# A minibinder for a Shouchella gamma-glutamylcyclotransferase family protein

The target was a gamma-glutamylcyclotransferase family protein from Shouchella.

Target sequence: MQGRNKHRLFVYGTLRKGGTNDHYLQQSELVEDTCWIIGEMHNTPFGYPIVRFRGQEKIRGELYAVTSEELIRIDELEGYNPEGKSENEYERVECTVYTDESETNAYTYIAGIGFANINEPIVGGDWLGFLAGKKTER

Starting binder sequence: QTREEIVIEVAIVMKKVIPGSPPTMTFDELVEKWKKESPEFKELYERNPKLIKKVFNRYLLKLGLPPQ

Computed backbone of the complex, before any changes:
């Protein structure tokens, strides 16, 4: 019954546990602490990543069950309006989320058109690992 | 110029001016600074002030800071 009013959400960036916005998911059910989608992750100059459905790399992330109210707040964070068009910063789309044992459908946020010229791949598709590597190199 | 072209242009220009760390100046102060440093930013801001502020506030939001 509770699951009927919840949405599955895959997160790969600042919403991940330990990310700067993980408080948005503090009260949400963690479904999978390690999972992935297929695509390409890129860095941005803004301190957060984007994903595109291009290429064949694993994008490391987490899967949550969120209420509709939580999803509305996360839509606002991600700059997604269902009636929006070219002004959405990210687009909320459905994707297949993988674990070693399963596949499931979930929402995620992919780059909107405003990121079309961003081209700074994060090889390995792990945002928090990328950030940890930057601190080590400095 | 189409809406999509404007959004892409704003993203490119904001990539050039937004710092990689939390700003210590207000948006209005940053706008005045960026206008002096970048004729490209100045022209774009004068045509698209609301969109540029929206992009900036989203940058603040992603950093865990309140909008301006």
């Amino acid at each position: 019954m509770q699951g009927r009013n919840k949405h599955r959400l895959f997160v790969y960036g600042t919403l991940r546990k330990g990310g700067t916005n993980d408080h948005y998911l503090q009260q949400s059910e963690l479904v999978e602490d390690t999972c992935w989608i297929i695509g390409e992750m890129h860095n941005t100059p803004f301190g957060y990543p984007i994903v595109r459905f291009r290429g064949q790399e694993k994008i490391r992330g987490e899967l949550y069950a969120v209420t509709s109210e939580e999803l509305i707040r996360i839509d606002e964070l991600e700059g997604y309006n269902p009636e929006g068009k070219s002004e959405n910063e990210y687009e909320r789309v459905e994707c297949t989320v993988y674990t070693d044992e399963s596949e499931t459908n979930a929402y995620t946020y992919i780059a909107g058109i405003g990121f079309a010229n961003i081209n700074e791949p994060i090889v390995g598709g792990d945002w928090l690992g990328f950030l940890a590597g930057k601190k080590t190199e400095r | 110029q189409t809406r999509e072209e404007i959004v892409i242009e704003v993203a490119i220009v904001m990539k050039k001016v937004i710092p990689g760390s939390p700003p210590t100046m207000t948006f209005d102060e940053l706008v005045e600074k960026w206008k002096k440093e970048s004729p490209e930013f100045k022209e774009l801001y004068e045509r698209n002030p609301k969109l540029i502020k929206k992009v900036f506030n989203r940058y603040l939001l992603k950093l865990g800071l309140p909008p301006q």

All structures and binding outcomes here are computed predictions, with no experimental measurements behind them.

## Helix 1 and the target loops around Phe46 and Asn117

With the first step, I12E/P19L/Y59V, the binder ended up binding better in the prediction. The starting design could not be placed reliably on the target, but this variant could. In binder helix 1, Glu12 lay against target Asn117 and Leu19 against target Pro45, while Val59 in helix 4 met target Phe46. Removing a proline may have steadied helix 1, although no change was tested alone. The variant became the reference, the best design so far, on which the next step was built.

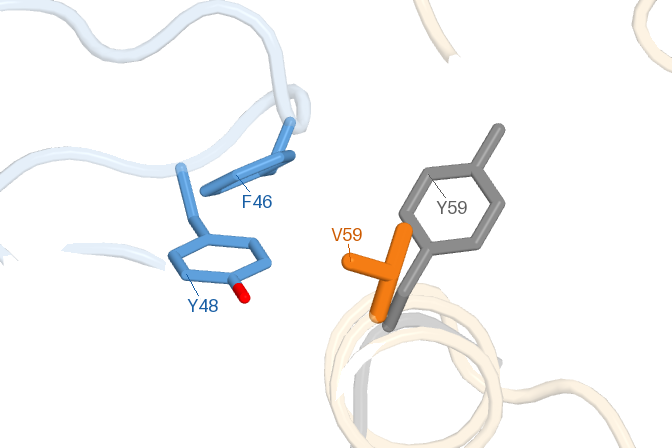
Y59V is shown near target Phe46 and Tyr48, with the old side chain gray, the new one orange and target residues blue. Here and below, any dashes link polar atoms that lie close in one sampled model; the discussion ignores those that don't recur across predictions.

For E12L/K54H, binding was expected to fall sharply. In the reference, binder Glu12 touched target Asn117 and binder Lys54 formed a salt bridge with target Glu87; the variant had no dependable bound arrangement. Leucine offers an amide no polar partner, and histidine is mostly uncharged, so either change could have been responsible. Neither was kept.

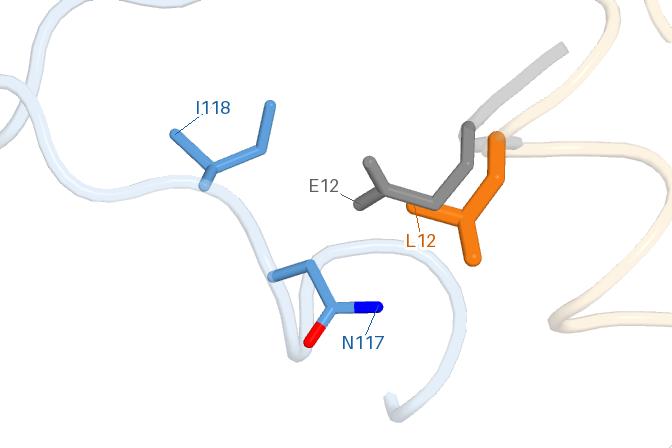
E12L is shown with target Asn117 and Ile118.

The A11Y variant showed far better predicted binding. Binder Ala11 had reached only target Gly114, whereas the tyrosine lay against Phe46, Glu89, Gly114 and Phe115. Binder Lys15 also gained contact with target Ile118. Made alone, this change could take the credit: the ring probably filled space that a methyl group had left empty between the target's aromatic side chains. This design became the reference.

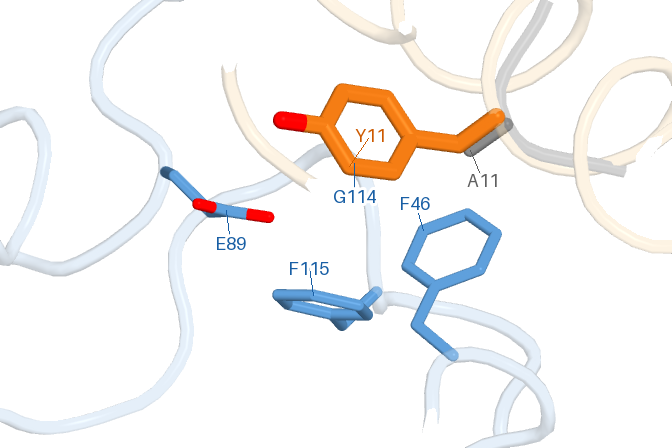
A11Y is shown among target Phe46, Glu89, Gly114 and Phe115.

## The acidic surface around target Glu78, Glu87 and Glu89

Introducing V7W/K54R/L63S into the binder greatly lowered its predicted affinity. Binder Trp7 kept the valine's contact with target Ile113 and added Glu87 and Gly114. However, binder Arg54 exchanged the salt bridge to Glu87 for a hydrogen bond to its backbone, and Ser63 only grazed target Thr20. Binder Lys15 also came away from target Phe46 and Ile118. The wider reach of tryptophan apparently did not repay these losses, and the reference stood.

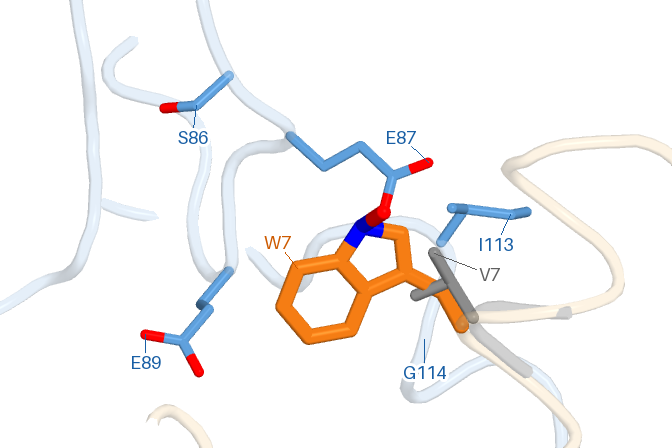
V7W is shown near target Glu87, Ile113 and Gly114.

Versus the reference, Y11R/V55E/L61P was predicted to bind far worse. Binder Arg11 formed a salt bridge with target Glu89 but gave up the tyrosine's contacts with Phe46, Gly114 and Phe115. The binder shifted, its Arg3 lost a salt bridge to target Glu87, and its Glu55 found no steady partner. Binder Pro61 still touched target Leu77, though proline may have strained helix 4. All three changes were dropped.

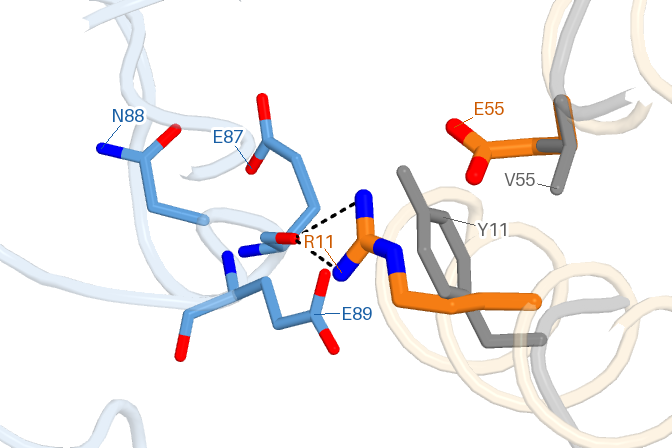
Y11R/V55E is shown near target Glu87, Asn88 and Glu89, with the old binder laid onto the new pose.

Applied to the reference, R3K/R58Q/L63M was roughly neutral for modelled binding. Binder Lys3 preserved the salt bridge to target Glu87. Binder Gln58 surrendered the arginine's salt bridge to target Glu89 and its hydrogen bonds to the backbone of Glu76 and Leu77, while Met63 settled against target Phe46 and Tyr48, which leucine had only brushed. New packing may have offset lost polar bonds, so Arg58 did not appear indispensable. The reference was retained.

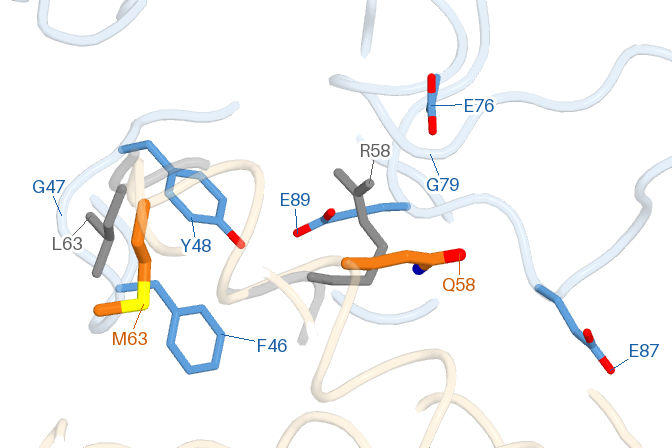
R58Q/L63M is shown with target Phe46, Tyr48, Glu76 and Glu89.

As for E12Q/K62E, the binder ended up far worse in predicted binding, with no reliable placement, and the changes were discarded. Binder Lys62 had lain across target Tyr48 and Leu77 and paired with Glu78. A glutamate there would plausibly be repelled, although the simultaneous change at binder position 12, beside target Asn117, may also have mattered.

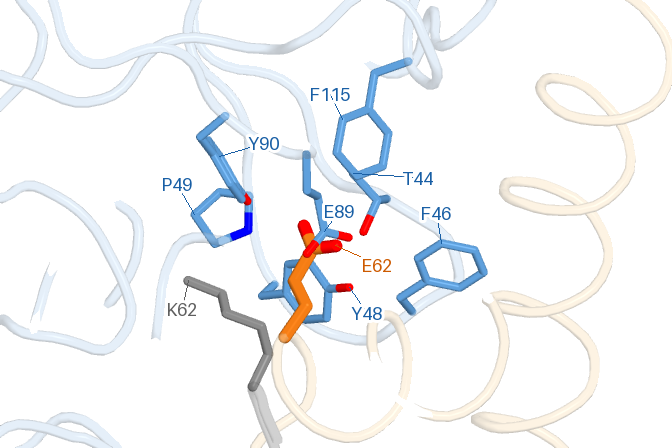
K62E is shown near target Phe46, Tyr48, Glu89 and Tyr90, with the variant laid onto the earlier design's pose.

For K15E/K54V/R58K, a steep fall in binding was expected, and again no trustworthy complex emerged. Binder Lys15 had touched target Pro45, Phe46 and Ile118, while Lys54 and Arg58 had paired with target Glu87 and Glu89, respectively. Together the changes made the binder more negative opposite an acidic surface, a likely disadvantage. The reference stayed in place.

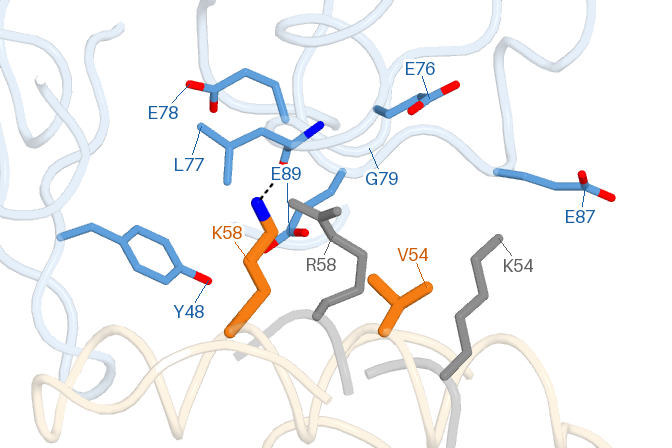
R58K/K54V is shown with target Glu76, Leu77, Glu87 and Glu89.

The Y11R/L61M variant showed much poorer computed binding and was set aside. Binder Arg11 paired with target Glu89 and this time touched Gly114 and Phe115, but it again missed Phe46. Binder Met61 kept contact with target Leu77 and added Glu76. Neither step containing Arg11 isolated it, yet both suggested that a salt bridge was a poor exchange for the aromatic ring.

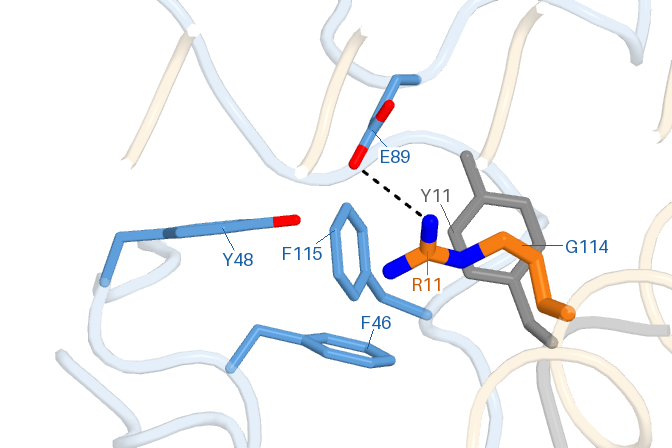
Y11R is shown among target Phe46, Glu89, Gly114 and Phe115.

## The nonpolar surfaces at target Pro45, Phe46 and Ile113

Introducing R58Y/V59I/L63W cut the binder's predicted affinity severely and left it without a credible position on the target. Binder Arg58 had bonded to target Glu89 and nearby backbone, Val59 had rested on target Phe46, and Leu63 had skimmed the same ring. Two aromatic rings and a larger branched side chain may have crowded this face of helix 4. None was carried forward.

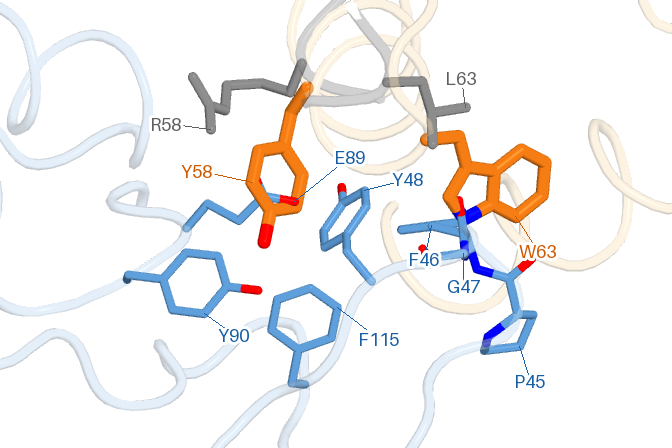
R58Y/L63W is shown near target Phe46, Tyr48 and Glu89, with the variant laid onto the earlier design's pose.

Compared with the reference, I8A/I18T bound far worse in the model and was rejected. Binder Ile8 had covered target Ile113 and Ala116, whereas alanine scarcely reached that loop. Binder Thr18 still met target Phe46, but with a smaller, more polar side chain. Both changes removed nonpolar surface, which probably explained the loss, though their shares could not be separated.

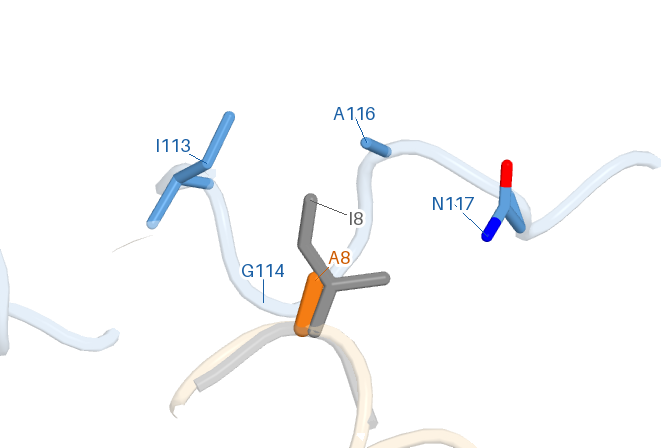
I8A is shown with target Ile113, Gly114, Ala116 and Asn117.

Applied alone to the reference, L19F disfavored predicted binding. Binder Phe19 touched target Pro45 just as leucine had. Elsewhere, binder Lys15 lost target Ile118 and binder Glu4 gained target Ser86. The larger ring found no new partner, but the contacts did not clearly explain the decline. Leu19 was kept.

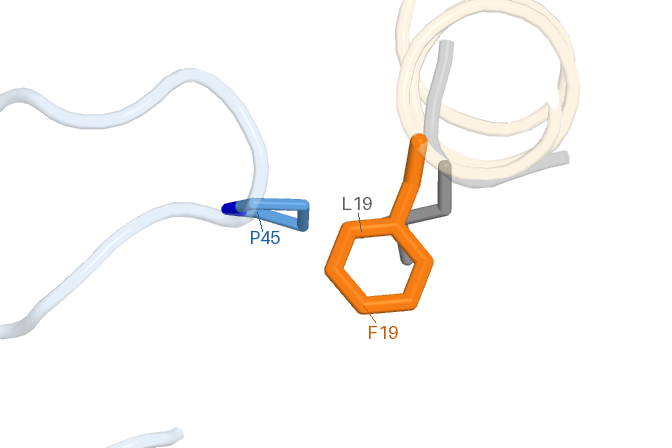
L19F is shown beside target Pro45.

With K15G/L63N, the binder ended up with better predicted binding. Binder Asn63 donated a hydrogen bond to the backbone of target Phe46, where leucine had made only glancing contact. Binder Gly15 gave up most of the lysine's packing, but its neighbors engaged: Met14 met target Phe46, and Tyr11 and Glu12 formed hydrogen bonds with target Glu89 and Asn117, respectively. Removing the long side chain may have let helix 1 settle, though either change could have supplied the gain. Both entered the new reference.

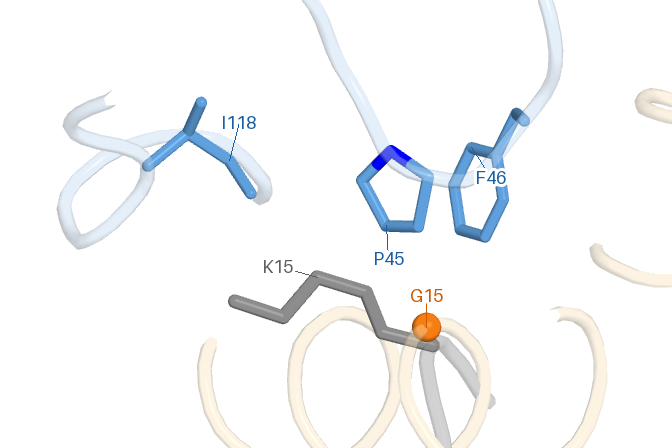
K15G is shown with target Pro45, Phe46 and Ile118.

## Helices 1 and 4 around target Phe46 and Tyr48

For V7H/K62F, the model expected binding to fall. Binder His7 reached target Glu87, which valine had hardly touched. Binder Phe62 kept the backbone hydrogen bond to target Asn21 and extended its packing to Tyr90, but could not form the salt bridge with Glu78. The pairing of binder Lys54 with target Glu87 also disappeared. The lost charge pairs probably outweighed the added packing, and the reference was unchanged.

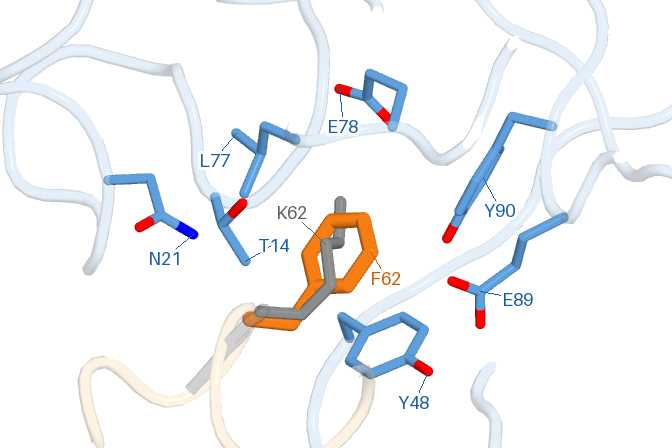
K62F is shown among target Asn21, Tyr48, Leu77, Glu78 and Tyr90.

The V59F/N63Q/P66L variant showed poorer modelled binding and was not adopted. Binder Phe59 still rested on target Phe46, and binder Gln63 still bonded to that residue's backbone. Position 66, in a binder loop, had no lasting target contact before or after. Binder Glu12 lost its packing against target Asn117, but otherwise the contacts offered little explanation.

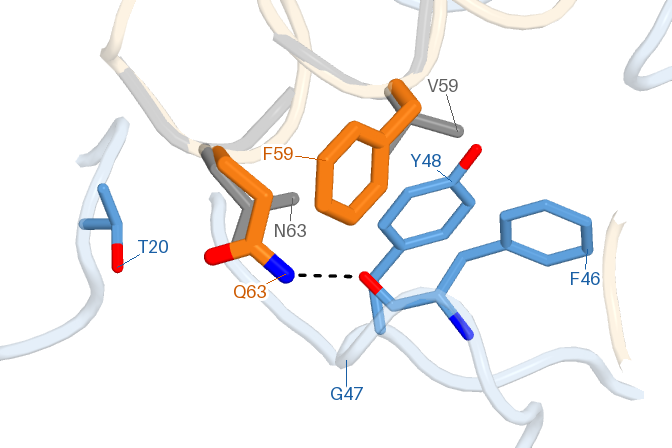
N63Q/V59F is shown with target Thr20, Phe46, Gly47 and Tyr48.

Introducing L19M/K62W lowered the binder's computed affinity. Binder Met19 stayed on target Pro45, while Trp62 added packing against target Thr14 and Tyr90 and a hydrogen bond to Glu89. The salt bridge to target Glu78 was lost, as were the hydrogen bonds from binder Tyr11 and Asn63. As with phenylalanine, a broader footprint at position 62 seemed not to replace what lysine supplied. The reference held.

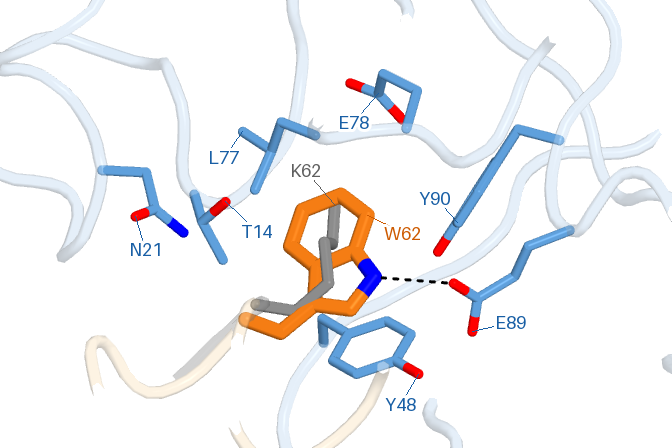
K62W is shown among target Thr14, Tyr48, Glu78, Glu89 and Tyr90.

Against the reference, E4K/Y11I/V55L was predicted to bind worse. Binder Ile11 retained contact with target Phe46, Gly114 and Phe115 and reached Ile118, but had no hydroxyl to offer Glu89. Binder Leu55 sat more loosely on target Phe46 than valine had, and binder Lys4 came to rest on target Ser86. The result was consistent with position 11 needing both bulk and a polar tip, without isolating that effect. These changes were dropped.

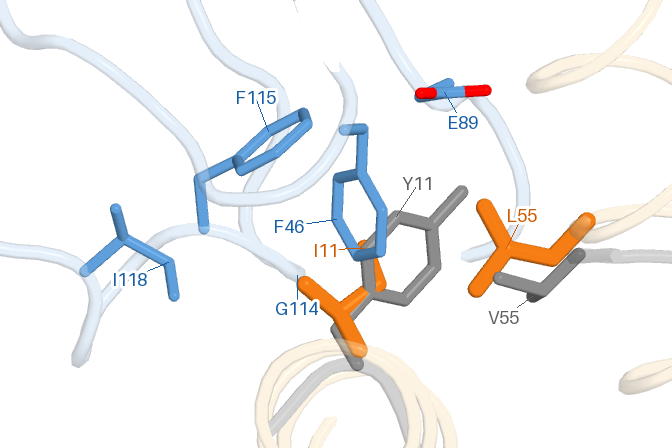
Y11I/V55L is shown with target Phe46, Glu89, Gly114, Phe115 and Ile118.

Applied to the reference, I18F/L61V/K62F disfavored binding in the prediction and was not kept. Binder Phe18 remained on target Phe46, while the shorter Val61 nearly lost touch with target Leu77. Binder Phe62 again traded the salt bridge with target Glu78 for wider packing, and binder Tyr11 lost its hydrogen bond to target Glu89. Any of these losses could have contributed.

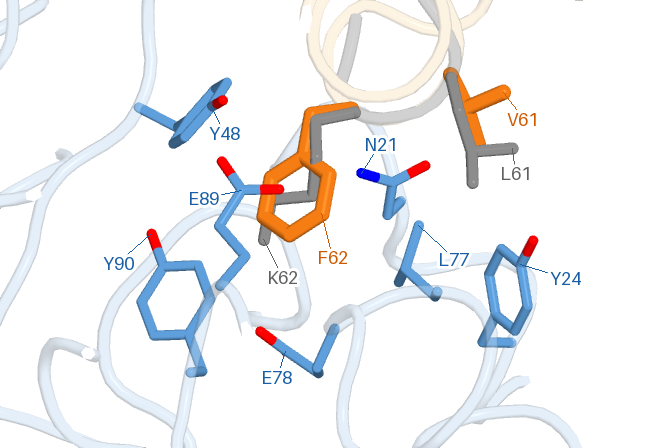
K62F/L61V is shown with target Asn21, Tyr48, Leu77, Glu78 and Tyr90.

## The whole interface

The best design overall carried A11Y/I12E/K15G/P19L/Y59V/L63N. It was predicted to bind far better than the starting design, and its interface was modelled with confidence.

Final binder sequence: QTREEIVIEVYEVMGKVILGSPPTMTFDELVEKWKKESPEFKELYERNPKLIKKVFNRVLLKNGLPPQ

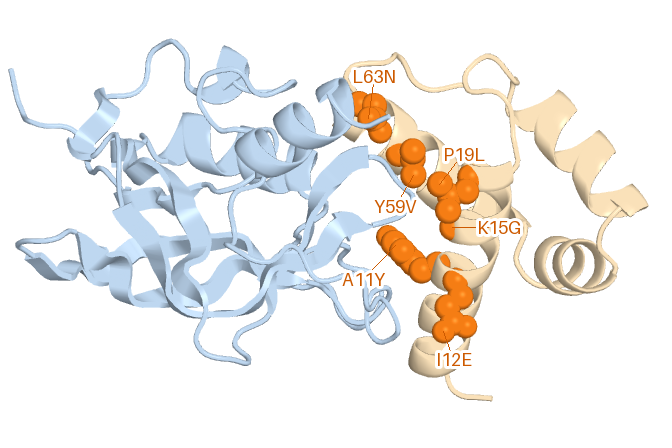
The final complex is shown with the target pale blue, the binder pale orange and the side chains that differ from the start as orange spheres.

The predictions favored a binder that surrounded target Phe46 with nonpolar side chains from two helices. The clearest preference was for tyrosine at binder position 11, its ring against target Phe46 and Phe115 and its hydroxyl available to Glu89. Binder Met14, Ile18, Val55 and Val59 completed that cluster. Around it, aliphatic side chains served well: binder Ile8 on target Ile113 and Ala116, Leu19 on target Pro45, and Leu61 on target Leu77.

The favored designs also matched the target's acidic side chains, with binder Arg3 and Lys54 facing target Glu87, Arg58 facing target Glu89, and Lys62 facing target Glu78, although lysine at 3 and glutamine at 58 were tolerated alongside Met63. Binder Glu12 and Asn63 supplied hydrogen bonds to target Asn117 and the Phe46 backbone, and position 15 needed no side chain when Asn63 was present.

The predictions argued against arginine or isoleucine at binder position 11, acidic or aromatic residues at 62, removal of the charge at 54, and smaller side chains at 8 and 18, although these inferences all rested on combined changes. Aromatic bulk was favored where it appeared to fill a vacancy, at position 11, and disfavored at position 19, where leucine already made the contact.